Side-chain changes in a minibinder against a Burkholderiaceae integron gene cassette protein

The binder covered a broad, mostly helical surface of its target, an integron gene cassette protein from Burkholderiaceae. One part of that surface was an aromatic patch with charged residues around it, met mainly by helix 2 of the 91-residue binder. The other was a run of nonpolar and polar side chains toward the target's C-terminus, met mainly by helix 4. All structures and binding effects described here were computed, not measured.

Target sequence: MGREMTHGIESGEYWDAIEGEAVLAVEQGMDASACPYVAGSDEANYWLFTFENFRARPYVEGGGRAARAGQPITACPSGLESSLREAWEQGWRVTNDGEFRRLKDLEIEFRVTGAIRK

Starting binder: MLERLLEAFPEEKRSFAKVLARVVRMLLGENGFSAEQAAVAGDIVLEDIEEMYREAGERLDNEVMREMFGKIRRRVLRLSFFKEYEEKLRQ

Modelled complex:
Amino acid sequence: MGREMTHGIESGEYWDAIEGEAVLAVEQGMDASACPYVAGSDEANYWLFTFENFRARPYVEGGGRAARAGQPITACPSGLESSLREAWEQGWRVTNDGEFRRLKDLEIEFRVTGAIRK
Amino acid sequence: MLERLLEAFPEEKRSFAKVLARVVRMLLGENGFSAEQAAVAGDIVLEDIEEMYREAGERLDNEVMREMFGKIRRRVLRLSFFKEYEEKLRQ
Repeated sequence: MGREMTHGIESGEYWDAIEGEAVLAVEQGMDASACPYVAGSDEANYWLFTFENFRARPYVEGGGRAARAGQPITACPSGLESSLREAWEQGWRVTNDGEFRRLKDLEIEFRVTGAIRK
Repeated sequence: MLERLLEAFPEEKRSFAKVLARVVRMLLGENGFSAEQAAVAGDIVLEDIEEMYREAGERLDNEVMREMFGKIRRRVLRLSFFKEYEEKLRQ
């Protein structure tokens, strides 16, 4: 006998399925209006966040790579919708601002929280 | 980490806290944090979430939610780049 289905709706399997639906919608080229859940519901919020994150991730990574390659922020590809341009620029800024002049601030943030082991 | 996030919110907000906990776990997993690093990064992100929740109060509409998610993503990205820098220093 499998797992009890009473807890499946609130279990990791339930949320994993919602995540997969959002990822599939991105892969199929759909927009956020494809969200099948009632606006404002927890399911809708998770679906939308997953959708936005997965769609934006290649652009965040691309911006970071451009910064590491020494390209200026104006190297951002033209024609991107505003949310994807923002993601690319966010990846670029975190990488560029985090080189030498910002790494100490991040290191202090880790140390202040007691986070870095040794 | 999920338990920590669930404890940070009152009972009537536990459903919302569960969504946020899954969001944080998804972002940390995507960025290659070890279990020890994820615990540290999670504590930092939790403090951000608690502050944002305190500032938003009862006004959790879609625009506030999107802003919270964007801030969480930015924090995880910054911690991820610091993690890569720390690894280089150890080599």

1. Val40→Tyr, in binder helix 3, scored below the starting design. The valine had made no steady contact with the target, and the mutant could not be placed reliably. A large ring may have been hard to accommodate here, but no lost contact explained the result.

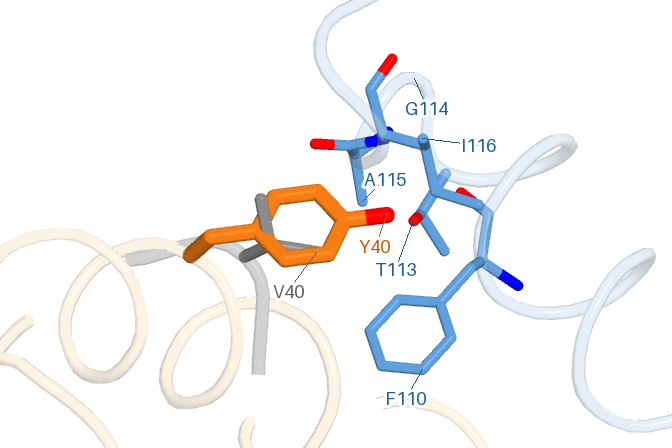
Val40→Tyr laid onto the earlier pose near target Phe110, Thr113 and Ile116, with the old side chain gray, the new one orange and target residues blue. In every panel, a dashed line is a polar contact in that particular model; the text goes by what most predictions agree on, which may be fewer bonds.

2. Leu27→His, Phe81→Leu and Tyr85→Phe together were predicted to bind more weakly than the start. Leu27 in helix 2 had rested against target Phe49, while in helix 4 Phe81 had covered target Val94 and Thr95, and Tyr85 had met target Leu103. No dependable pose emerged. A more polar residue at 27 or a smaller one at 81 could have eroded the nonpolar packing.

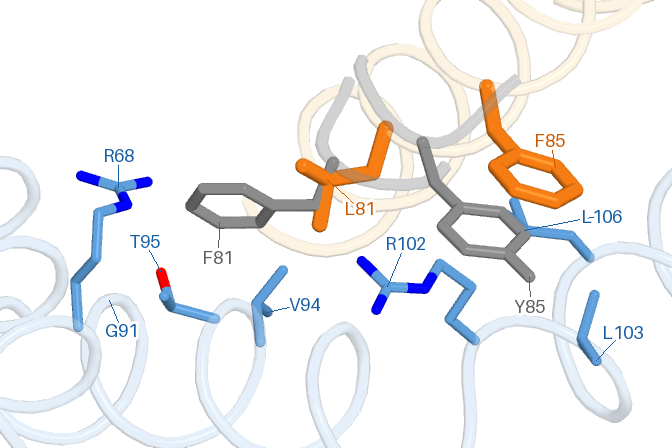
Phe81→Leu and Tyr85→Phe, with target Val94, Thr95, Leu103 and Leu106.

3. The mutant carrying Arg22→Tyr, Val40→Tyr and Glu86→Val scored below the start, and its position on the target was uncertain. Of the three original residues, only Arg22 in helix 2 had steady contacts, lying against target Trp15 and Tyr46 and forming salt bridges with Asp16 and Glu19. Tyrosine cannot supply that charge, although Val40→Tyr had already been unfavorable alone.

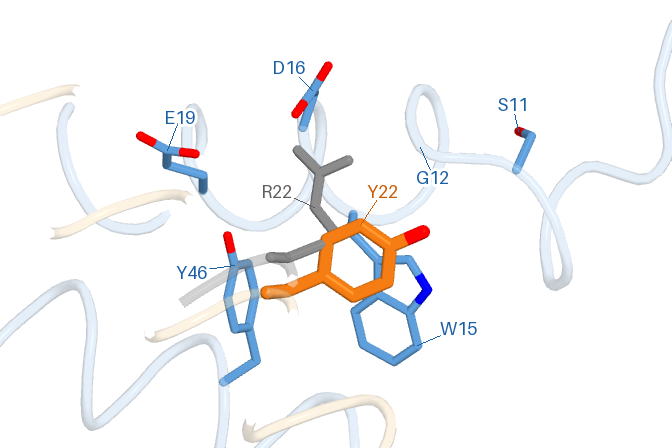
Arg22→Tyr, with target Trp15, Asp16, Glu19 and Tyr46.

4. With Arg73→Met, Arg78→Tyr and Leu79→His, all in helix 4, predicted binding was weaker than for the start. Arg73 had hydrogen-bonded to target Gln90, Arg78 had leaned on target Val94, and Leu79 had touched target Phe110. Methionine lacks arginine's hydrogen-bond donors and histidine is more polar than leucine, so either might have mattered, but there was no trustworthy pose to inspect.

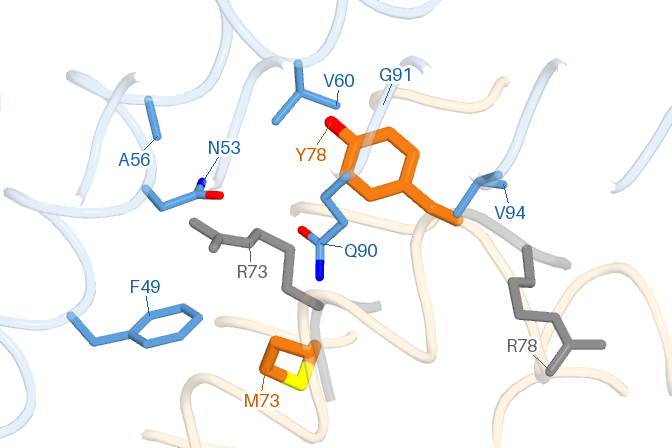
Arg78→Tyr and Arg73→Met laid onto the earlier pose, with target Asn53, Val60, Gln90 and Val94.

5. Ser15→Lys, Phe69→Trp and Phe81→Ile scored below the start and left the binding mode unresolved. Ser15 in helix 2 had hydrogen-bonded to target Asp42. In helix 4, Phe69 had met target Phe49, and Phe81 had met target Val94 and Thr95. Lysine would seem to suit an acidic partner, but its length, or the reshaping of either phenylalanine, may have spoiled the fit.

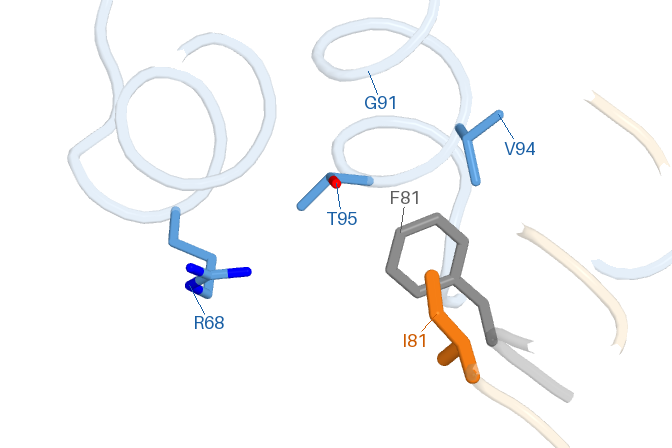
Phe81→Ile, with target Arg68, Gly91, Val94 and Thr95.

6. The Met26→Trp mutant was predicted to bind more weakly than the start. From helix 2, the methionine had lain across target Phe49 and Thr50. Although the new contacts could not be established, a flexible chain probably followed that surface more easily than a broad, rigid indole.

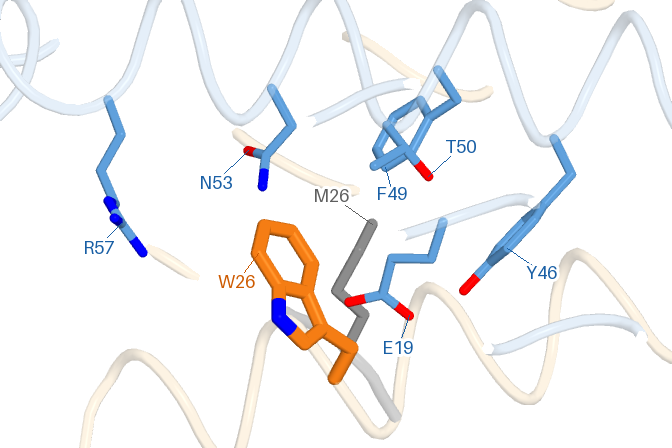
Met26→Trp laid onto the earlier pose, with target Tyr46, Phe49, Thr50 and Asn53.

7. Glu36→Phe, in helix 3, scored below the start. The glutamate had no consistent partner on the target and the mutant had no reliable pose, so the contacts offered no explanation. Trading a charge for a potentially exposed hydrophobic ring was one possible cost.

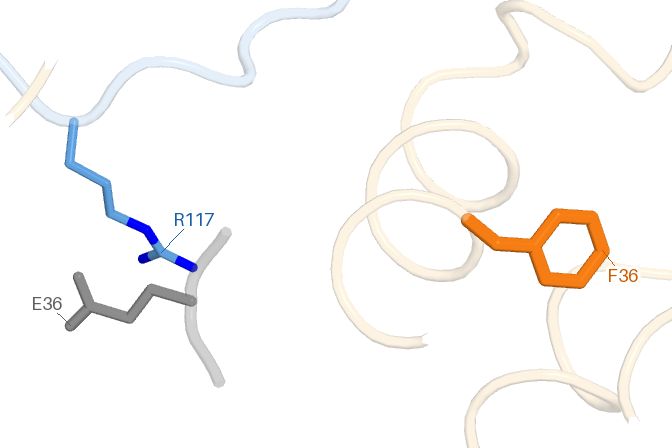
Glu36→Phe laid onto the earlier pose, with target Arg117.

8. Combining Val23→Phe, Arg73→Met and Arg74→Thr weakened predicted binding relative to the start. Val23 in helix 2 had nestled against target Tyr46 and Phe49. Arg73 had hydrogen-bonded to target Gln90, which the binder's Arg74 only grazed. Crowding of the aromatic patch and loss of the hydrogen bond were both plausible causes, though the complex was too uncertain to show either.

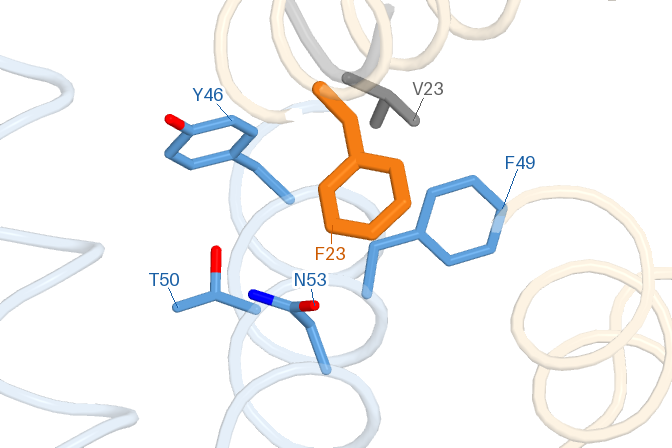
Val23→Phe, with target Tyr46, Phe49, Thr50 and Asn53.

9. Phe16→Leu, Leu27→Pro and Arg78→Ile scored below the start, with no settled placement. Phe16 had only brushed target Asp42, whereas Leu27 and Arg78 had pressed against target Phe49 and Val94, respectively. Proline lacks a backbone amide hydrogen and may have distorted helix 2, but its effect was not isolated.

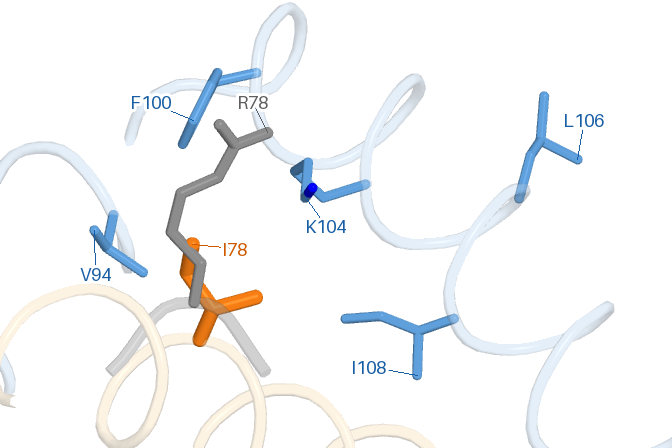
Arg78→Ile, with target Val94, Phe100, Leu106 and Ile108.

10. A mutant with Val19→Tyr, Arg22→Val and Arg74→Thr was predicted to bind more weakly than the start and could not be positioned with confidence. Val19 in helix 2 had fitted against target Trp15, Asp42 and Tyr46, sharing both rings with the binder's Arg22. Tyrosine may have been too bulky at 19, and valine at 22 offered neither arginine's reach nor its charge. Arg74 had little contact to lose.

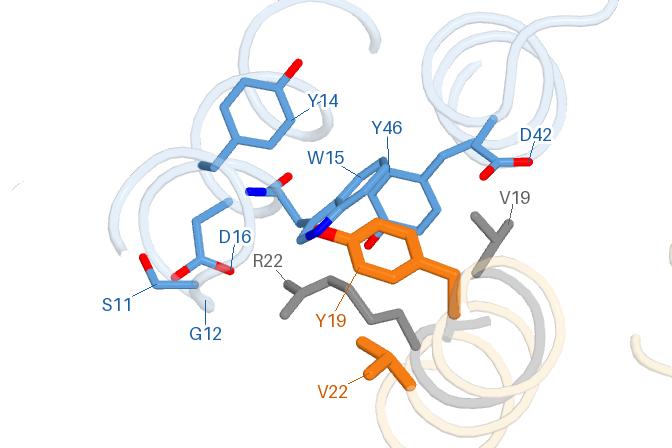
Val19→Tyr and Arg22→Val laid onto the earlier pose, with target Trp15, Asp16, Asp42 and Tyr46.

11. Arg22→Ile alone scored below the start and gave no well-defined complex. Arginine can lie along aromatic rings while pairing with acids, as it had with target Trp15, Tyr46, Asp16 and Glu19. Isoleucine, like the tyrosine and valine tried before, could not do both jobs, which probably accounted for this drop.

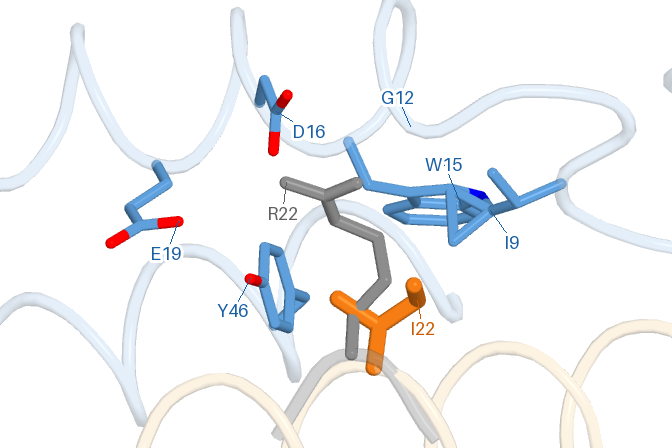
Arg22→Ile, with target Trp15, Asp16, Glu19 and Tyr46.

12. Ser15→His scored above the start and became the running best. Histidine kept the hydrogen bond to target Asp42 and also packed against that residue, suggesting that a larger polar side chain made fuller use of this site. The pose shifted as well. Binder Gln37 reached target Ile116, binder Asn62 hydrogen-bonded to target Asn45, and binder Phe82 met target Glu109. Meanwhile, binder Val19 and Met65 drew away from target Trp15 and Asn45, respectively. Some of the gain may have come from this resettling.

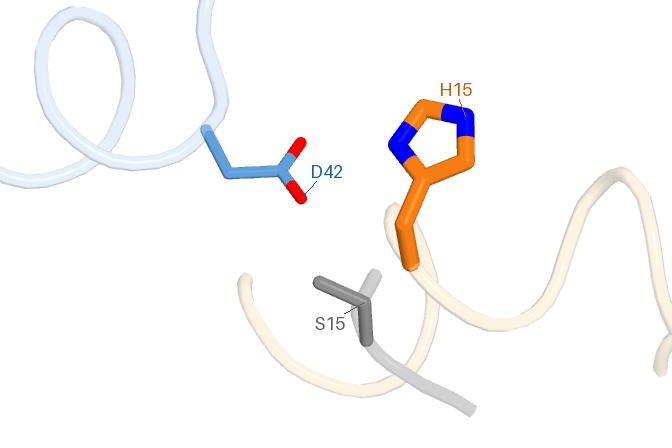
Ser15→His, with target Asp42.

13. Adding Phe16→Gln, Gly29→Lys and Gly70→Pro gave a mutant predicted to bind far more tightly than the running best, and all three changes were carried forward. Positions 16 and 29 in helix 2 had no steady target contact before or after. In helix 4, Gly70 had skimmed target Gln90, whereas Pro70 sat against target Glu86 and made a backbone hydrogen bond to Gln90. Binder Phe69 and Arg73 gained packing with target Asn53 and Ala87, respectively, while binder Arg74 and Leu77 lost theirs with target Gln90. Proline may have held the backbone in a useful shape, although the helix 2 changes could also have contributed.

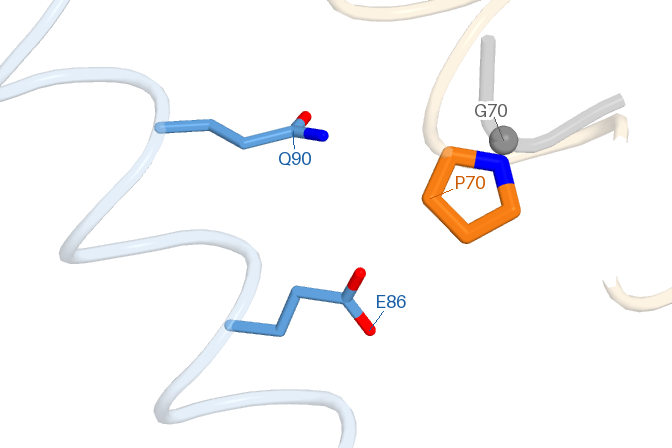
Gly70→Pro, with target Glu86 and Gln90.

14. Val40→Tyr, Arg73→Asn and Arg90→Trp scored far below the running best, without a credible pose. By now Val40 touched target Ala115, and Arg73 lay against target Ala87 while hydrogen-bonding to Gln90. The binder's Arg90, late in helix 4, had scarcely reached target Arg117. Tyrosine may have crowded its site and asparagine may have fallen short of arginine's partners, but the effects could not be separated.

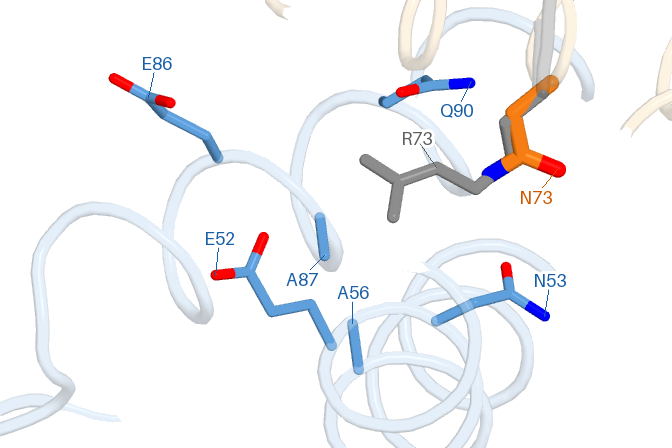
Arg73→Asn, with target Glu52, Asn53, Ala87 and Gln90.

15. With Phe82→Ile, the binder was predicted to bind far more weakly than the running best. The phenylalanine in helix 4 had rested on target Leu106 and Phe110. The mutant adopted a different pose, with isoleucine against target Val60, Gly91 and Val94. Since both side chains are hydrophobic, the ring's size and flat shape seemed to be what helped hold the earlier arrangement.

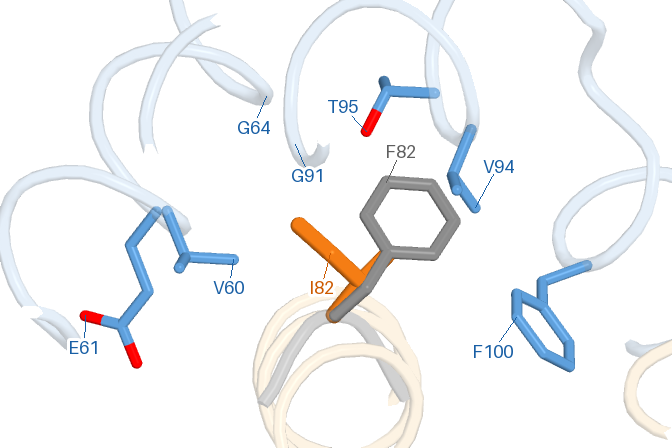
Phe82→Ile, with the old binder laid onto the new pose near target Val60, Gly91 and Val94.

16. Arg78→Glu scored above the running best and was kept. Glutamate preserved the packing against target Val94 but gave up the salt bridge that arginine had by then formed with target Glu109. A bridge between binder Lys18 and target Glu10 also disappeared, so the contacts did not explain the gain. One possibility was that an acid one turn from the binder's Arg74 and Arg75 stabilized helix 4.

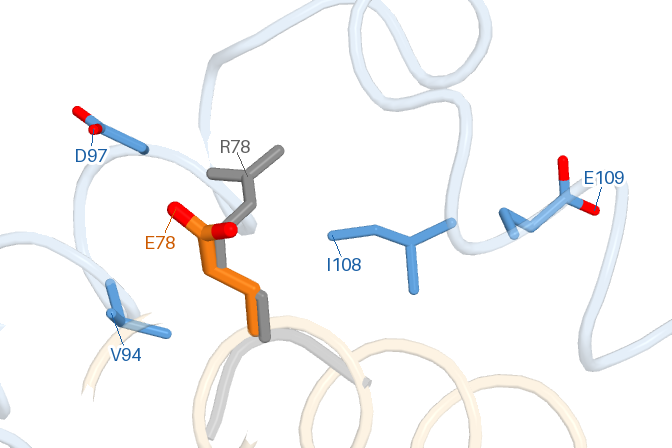
Arg78→Glu, with target Val94, Asp97, Ile108 and Glu109.

17. Together, Lys29→Asn, Arg73→Met and Glu78→Pro scored far below the running best. In that design, Lys29 had paired with target Glu19, Arg73 had bridged to target Glu52 while contacting Ala87 and Gln90, and Glu78 had touched target Val94. The mutant's placement was unclear. Neutral replacements could not retain the salt bridges, and proline might have disrupted helix 4.

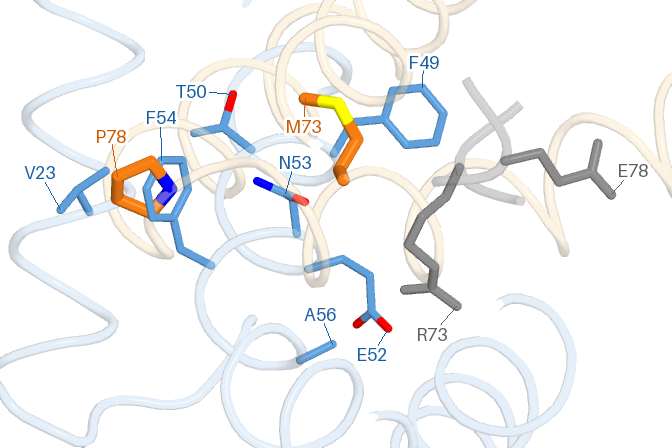
Arg73→Met and Glu78→Pro laid onto the earlier pose, with target Phe49, Glu52, Asn53 and Ala56.

18. Gln37→Glu, in helix 3, scored about level with the running best and was not adopted. Glutamine had made only glancing contact with target Ile116, and glutamate found no steady partner, although binder Glu78 picked up packing against target Leu106. Such a marginal position apparently tolerated either the amide or the acid.

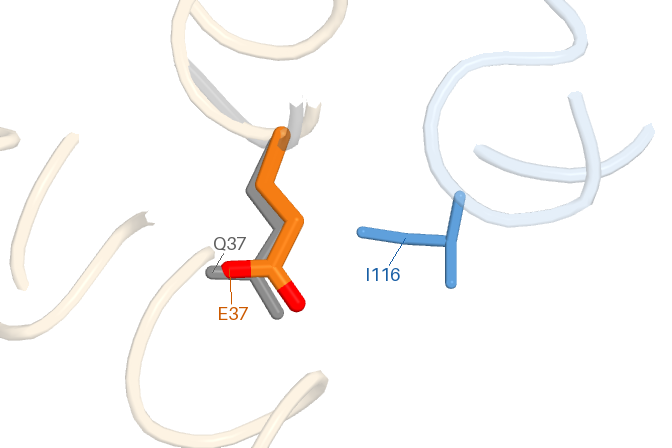
Gln37→Glu, with target Ile116.

The best design overall was mutant 16, which carried Ser15→His, Phe16→Gln, Gly29→Lys, Gly70→Pro and Arg78→Glu. It scored far above the start and had a confidently predicted interface.

Final binder: MLERLLEAFPEEKRHQAKVLARVVRMLLKENGFSAEQAAVAGDIVLEDIEEMYREAGERLDNEVMREMFPKIRRRVLELSFFKEYEEKLRQ

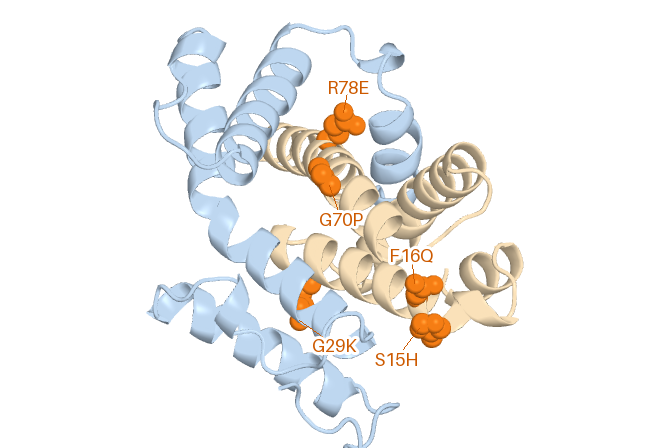
The final complex, with the target pale blue, the binder pale orange and side chains that differ from the start as orange spheres.

Over the target's aromatic patch of Trp15, Tyr46 and Phe49, the predictions favored a binder helix with modest nonpolar side chains, Val19, Val23, Met26 and Leu27, alongside Arg22. Single changes supported Arg22 and Met26, while the others were tested only in combinations. In the final pose, Arg22 retained its aromatic packing without its salt bridges, and Met26 and Leu27 lay against target Asn53. Around the patch, the favored design placed polar partners: His15 for target Asp42, Lys29 for target Glu19 and Glu30 for target Arg57.

Along helix 4, the predictions most clearly favored an aromatic ring at 82, beside target Leu106, and preferred glutamate to arginine at 78. Evidence from combined changes also supported Phe69 against target Phe49, Pro70 beside target Glu86 and Gln90, a long, basic Arg73 reaching target Glu52 and Gln90, and Phe81 over target Thr95. The predictions argued against bulky rings at binder positions 26, 36 and 40, against isoleucine at 22 or 82 and, less directly, against removing the charge at 73 or placing proline at 27 or 78.